Engineer: The target is the KH-like domain of GTPase Der from Chlorobium phaeobacteroides.

Target sequence: KKISTSELNRFLQQVLSELPPSTKSGRELKIKYVTQIGAHYPVFAFFCNNPDLVLSNYKRFLEKRLRQTFDFTGVPVSFRYRKK

Starting minibinder: DPNETDEEEDDLVFKELLEEFVDAVGLIEYGEEELRARLVEYQVNNQGIERDDARNFAGDPKIYDIYLEVLEERRQ

This is the structural model for those sequences.
Amino acid sequence: KKISTSELNRFLQQVLSELPPSTKSGRELKIKYVTQIGAHYPVFAFFCNNPDLVLSNYKRFLEKRLRQTFDFTGVPVSFRYRKK
Amino acid sequence: DPNETDEEEDDLVFKELLEEFVDAVGLIEYGEEELRARLVEYQVNNQGIERDDARNFAGDPKIYDIYLEVLEERRQ
């Protein structure tokens, strides 16, 4: 199952609008865009200015919302947070 | 090695994004400068990617070689 980059980024912009990420120190964090990669199972790569600043609770929220939106609940997928 | 793993994933990301572009615009082979310009506009207008981010993506030195690879695969 492949979700287009267009659909994924519509999803991302909606989630960021609903609940923007915060950081522990107030440092700037921008989650810029997302795409799906992976040959054997889905891998969702989120590109951020500083992925180390993405709090664990925000990752859980974002990943849960993605699984719900695209019907991946209970499906093995992988999430990556990459610097760009 | 994290750098080697990241580089392999970067190639996959470039290929996925370029496949979406080629599938949308067709198999016309653009030159490198025109490809970069058209890819920026496609990402901004169709993929919801901010222009500065799209310029950074389209400016990567690997983009044109991977683009030609995608075209060749689609023509087979």

All structures and outcomes here are computed predictions, unconfirmed by experiment.

What does the replacement Q47L in the binder's helix 2 do?

Analyst: It underperforms the starting design in silico, so Q47 stays. The glutamine rests against target T5 and makes a backbone hydrogen bond to target N9. With leucine, the prediction cannot place the binder reliably, leaving no new contacts to interpret.

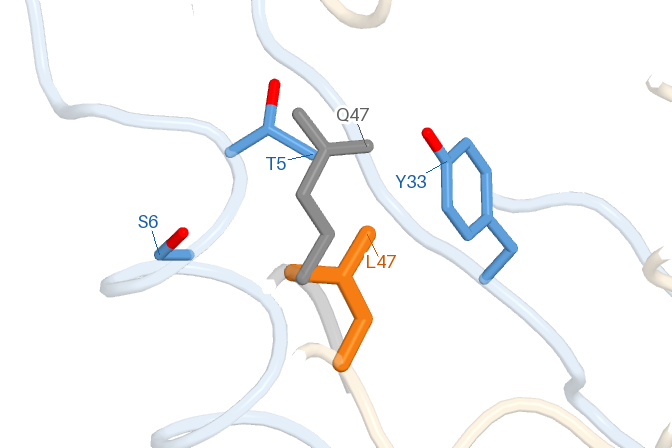
Q47L near target T5, S6 and Y33, with the old side chain gray, the new one orange and target residues blue. Each close-up shows one of several predicted models, with close polar atoms joined by dashes; only those that persist from model to model count as bonds in the text.

Engineer: What about F57I in helix 3?

Analyst: Computed binding goes up sharply, making this the best design so far. Phenylalanine has no stable contact with the target, whereas isoleucine settles against target Y33. The shorter, branched side chain probably fits that ring better, outweighing a lost backbone hydrogen bond from binder D6 to target R82.

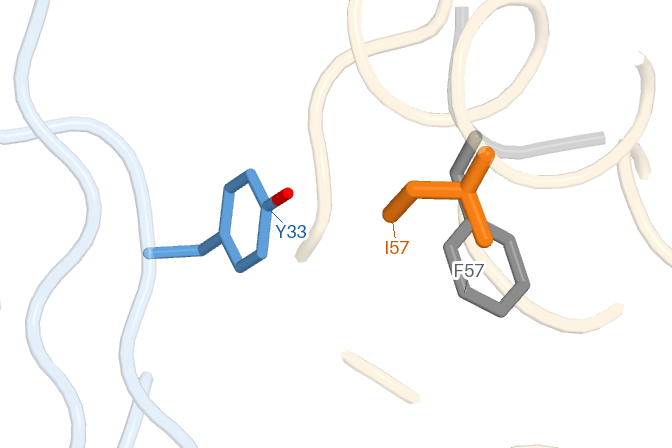
F57I beside target Y33.

Engineer: With I57 in place, how does E16R in helix 1 fare?

Analyst: It is favored by the calculation and carried forward. Glutamate forms a salt bridge with target K2, while arginine lies against that lysine, bringing positive charges together. Packing along the long side chain may compensate, but the contacts do not really explain the gain.

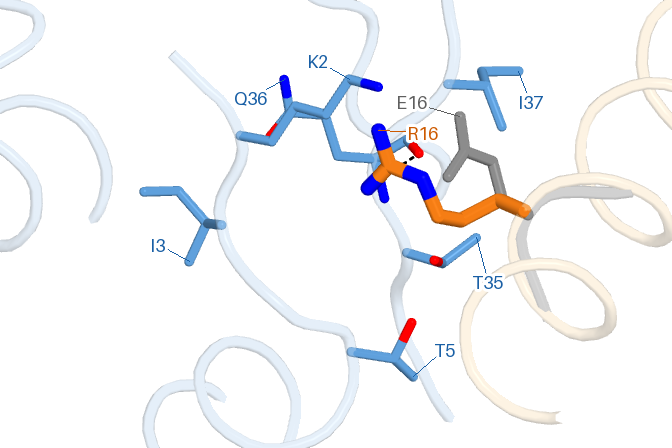
E16R among target K2, I3, T35 and I37.

Engineer: And I49V, in the loop after helix 2?

Analyst: This variant underperforms the best design so far by a wide margin in silico, so I49 stays. Isoleucine leans on target Y33, and valine touches both Y33 and N9. Elsewhere, helix 1 gains contacts with target F47 and Y33 but loses some with I37 and T5, and binder Q47 loses its hydrogen bond to target N9. Removing a methyl group seems to shift how the binder sits.

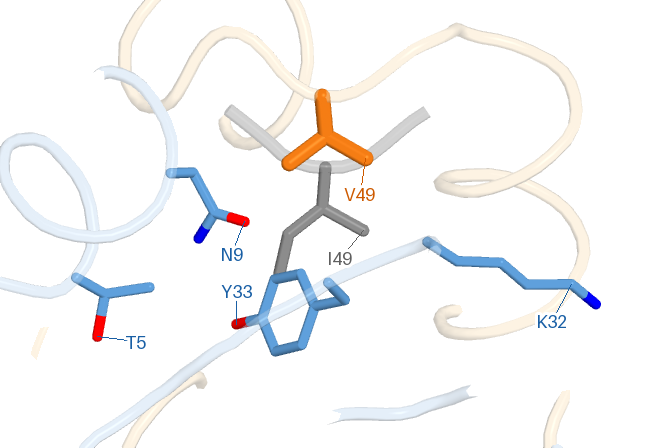
I49V with target T5, N9, K32 and Y33.

Engineer: What if that position keeps its size, with I49L?

Analyst: Computed binding again goes down steeply, and isoleucine is kept. Leucine also touches target N9 and Y33, and helix 1 again finds new contacts, but binder E9 loses target I37 and R82, and binder L17 leaves target T5. Together, these variants suggest that isoleucine's exact shape matters.

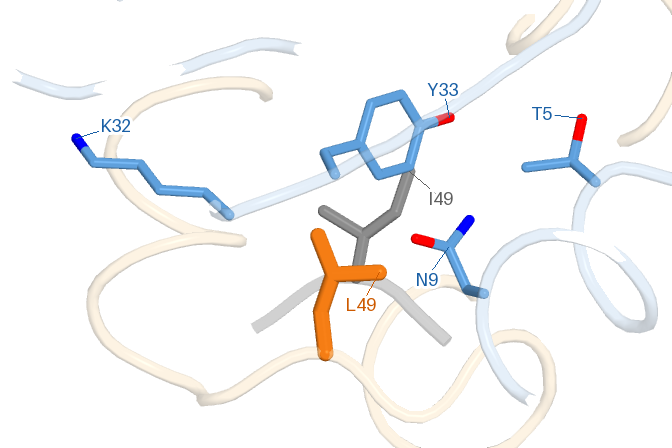
I49L with target T5, N9, K32 and Y33.

Engineer: How about E9Y in helix 1?

Analyst: The calculation strongly disfavors it, so E9 remains. Glutamate packs against target I37 and R80 and forms salt bridges with R80 and R82. Tyrosine contacts target I37, V43 and R80, hydrogen bonding to the last. Farther away, some contacts form while binder L17, Q47 and D53 lose theirs with target T5, N9 and Y33, respectively. That wider rearrangement may be the cost.

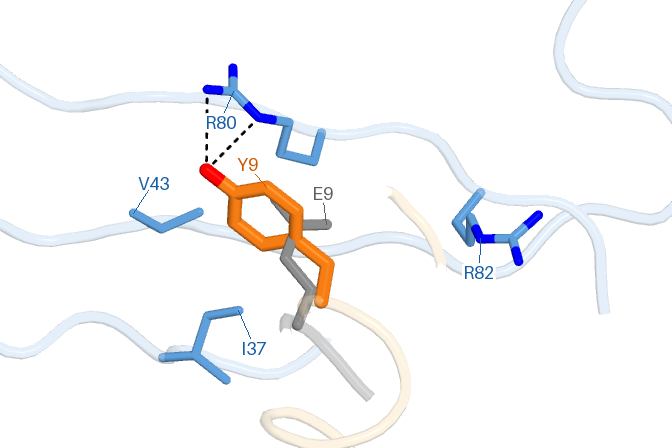
E9Y among target I37, V43, R80 and R82.

Engineer: What happens with L12K, on the same helix?

Analyst: Computed binding goes down a long way, and the replacement is dropped. Leucine and lysine both lie against target I37, so the contacts alone give no reason. Plausibly, a flexible, charged side chain covers that hydrophobic spot less well.

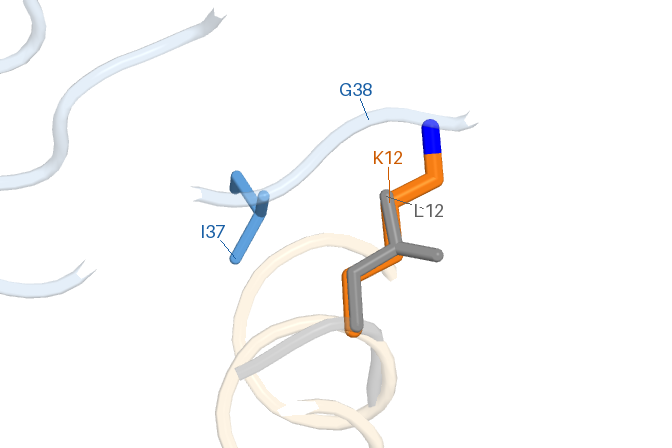
L12K beside target I37 and G38.

Engineer: And nearby D10I?

Analyst: It is heavily disfavored by the calculation, so D10 stays. In the best design so far, aspartate forms salt bridges with target R82 and K84, while isoleucine finds no lasting partner. Binder D60 picks up target K84, but binder N46 loses its backbone hydrogen bond to target S6. This basic patch appears to need an acid at position 10.

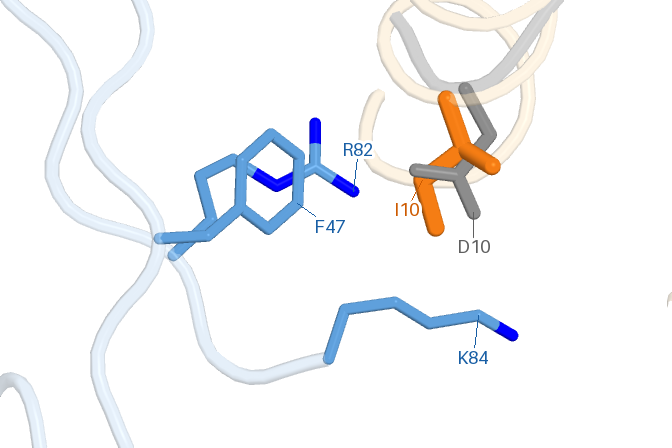
D10I near target F47, R82 and K84.

Engineer: Back at position 9, what does E9F do?

Analyst: Computed binding is essentially unchanged, and glutamate is retained. Phenylalanine gives up the salt bridges but nestles among target I37, A45, R80 and R82, which may repay the loss. Losing the charge therefore cannot by itself explain the tyrosine result; the extra hydroxyl may be hard to accommodate.

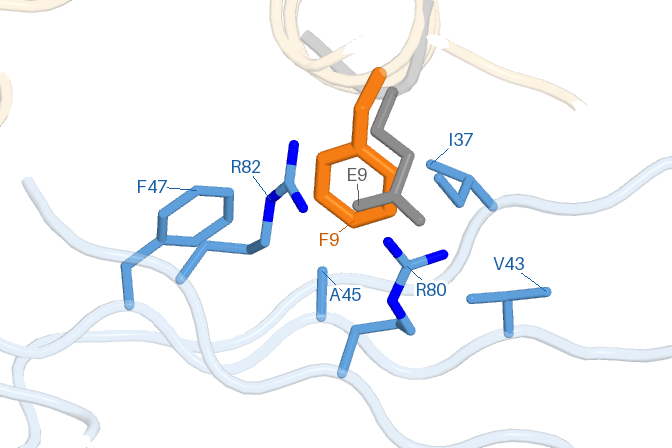
E9F among target I37, A45, R80 and R82.

Engineer: What comes of R16L in helix 1?

Analyst: It markedly underperforms in silico, so arginine stays. Leucine keeps the contact with target K2, removes the like-charge pairing and adds target T35, so the contacts leave the drop unexplained. Arginine's reach or polar tip may matter.

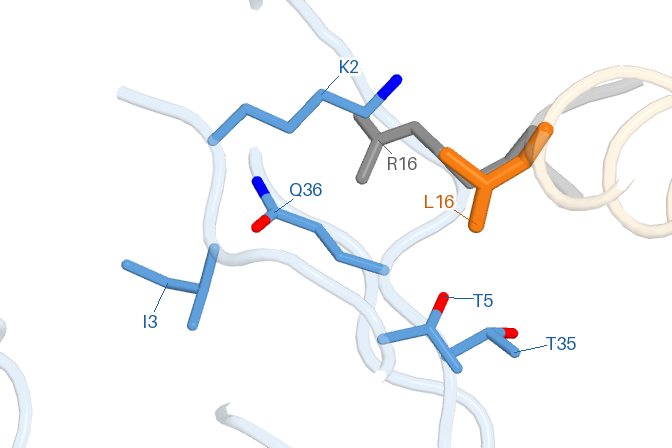
R16L near target K2, I3 and T35.

Engineer: Farther along that helix, what about E20L?

Analyst: Computed binding goes down sharply, and E20 is kept. Glutamate hydrogen bonds to the side chain and backbone of target T5. A leucine side chain cannot do that, which may be why the variant has no dependable predicted placement.

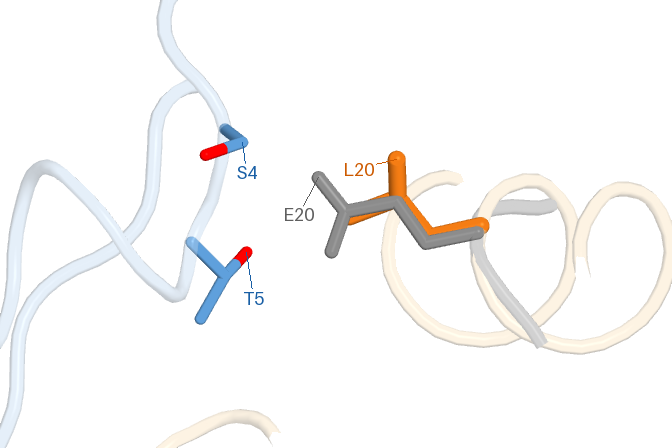
E20L near target S4 and T5, with the variant overlaid on the earlier design's pose.

Engineer: How does E4W, in the binder's N-terminal loop, compare?

Analyst: It outperforms in silico and becomes the best design so far. Glutamate makes no persistent contact, but tryptophan lies across target I37, G38 and V43. Binder D1 also gains a backbone hydrogen bond to target Y41, and binder P2 rests against that tyrosine. The broad ring probably anchors the loop on a nonpolar patch.

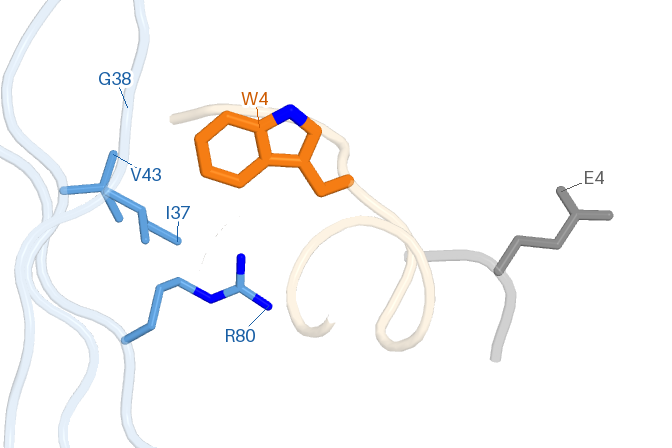
E4W with target I37, G38, V43 and R80, with the old binder overlaid on the new pose.

Engineer: Keeping W4, what does P2I do in that loop?

Analyst: The calculation shows no real preference, so proline stays. Proline touches target Y41 and V43. Isoleucine keeps Y41 and trades V43 for a backbone hydrogen bond to target R80, apparently an even exchange.

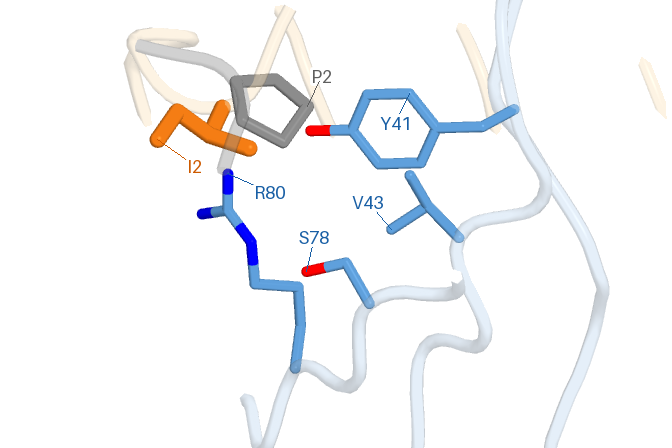
P2I among target Y41, V43, S78 and R80.

Engineer: What does Q47L do in this newer background?

Analyst: It is strongly disfavored by the calculation, and glutamine remains. Leucine sits against target T5 and S6 but lacks the backbone hydrogen bond to N9. Binder L17 also leaves target T5, and binder D53 shifts its packing from target Y33 to K32. Since leucine underperforms in both backgrounds, glutamine probably helps position helix 2.

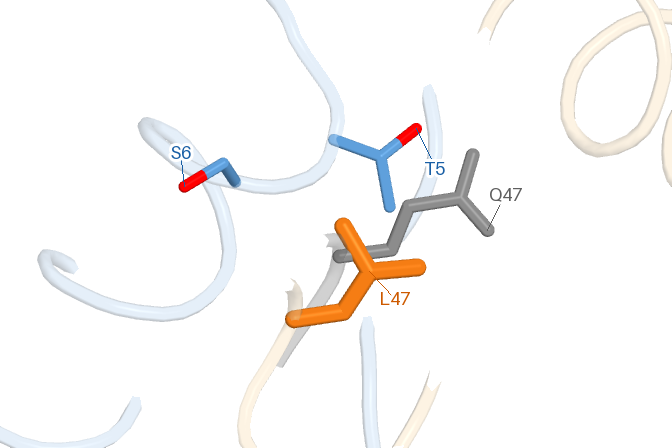
Q47L beside target T5 and S6.

Engineer: And P2E?

Analyst: Computed binding holds about level, and P2 is retained. In place of proline's packing, glutamate makes backbone hydrogen bonds to target Y41 and R80, while binder V13 loses target I37. Backbone contacts need no particular side chain, which may explain the tolerance here.

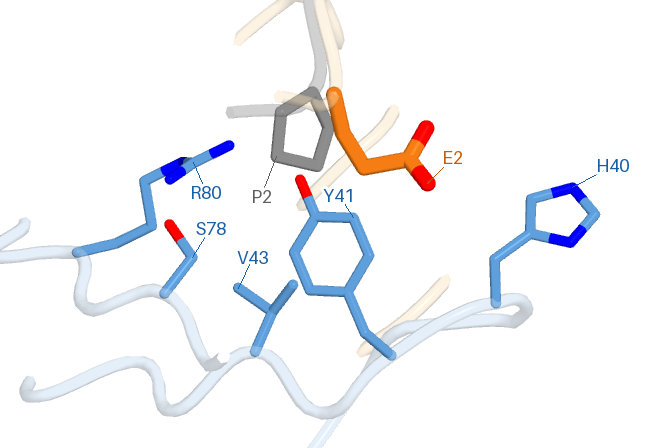
P2E near target Y41, V43 and R80.

Engineer: What about shortening the acid at position 20, with E20D?

Analyst: That variant greatly underperforms in silico, so E20 stays. Aspartate still hydrogen bonds to target T5 but loses the packing there and the bond to its backbone. Binder R16 also leaves its packing against target K2 and bonds to the backbone of Q36. With charge unchanged, glutamate's extra reach is the likely difference.

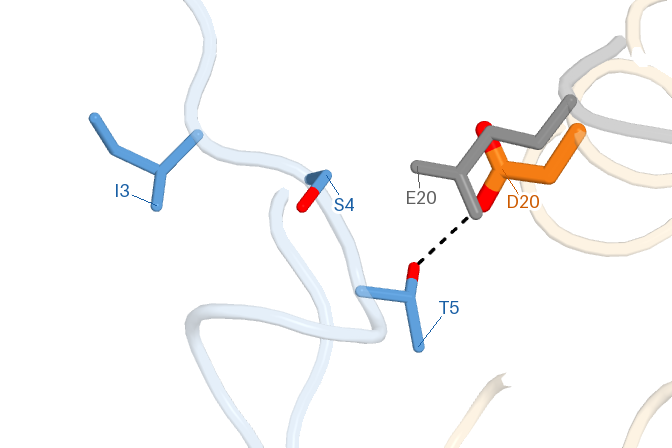
E20D beside target I3, S4 and T5.

Engineer: Which design is best overall?

Analyst: The one combining F57I, E16R and E4W. It far outperforms the start in silico, and its interface is predicted with confidence.

Final sequence: DPNWTDEEEDDLVFKRLLEEFVDAVGLIEYGEEELRARLVEYQVNNQGIERDDARNIAGDPKIYDIYLEVLEERRQ

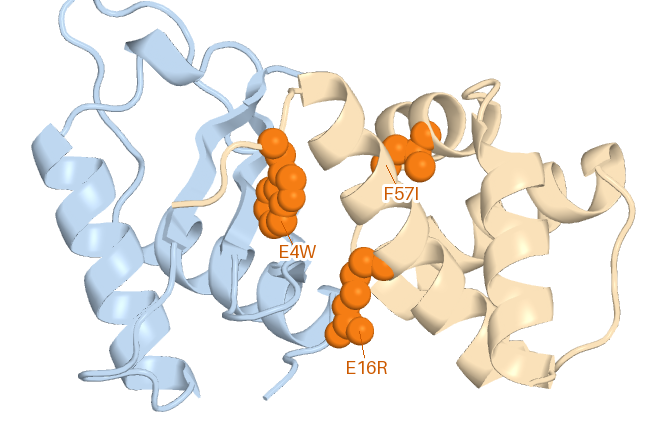
The whole final complex, with the target pale blue, the binder pale orange and the changed side chains W4, R16 and I57 as orange spheres.

Engineer: What does this target want from a binder?

Analyst: The predictions favor well-fitted nonpolar side chains on the target's strands: isoleucines at binder positions 49 and 57 against Y33, leucine at 12 against I37, and tryptophan at 4 over I37, G38 and V43. Binder V13, never varied, covers target T35, I37 and F47.

Around that packing, they favor aspartate at 10 for target R82 and K84, glutamate at 20 for target T5, and glutamine at 47 by target T5 and N9. Arginine is preferred at 16, where in the final model it lies along target K2 and hydrogen bonds to the backbone of I3. Position 9 accepts glutamate or phenylalanine, and position 2 accepts proline, isoleucine or glutamate.

They disfavor leucine at 16, 20 or 47, isoleucine at 10, lysine at 12 and tyrosine at 9. Even conservative replacements, such as valine or leucine at 49 and aspartate at 20, cost a great deal of predicted binding.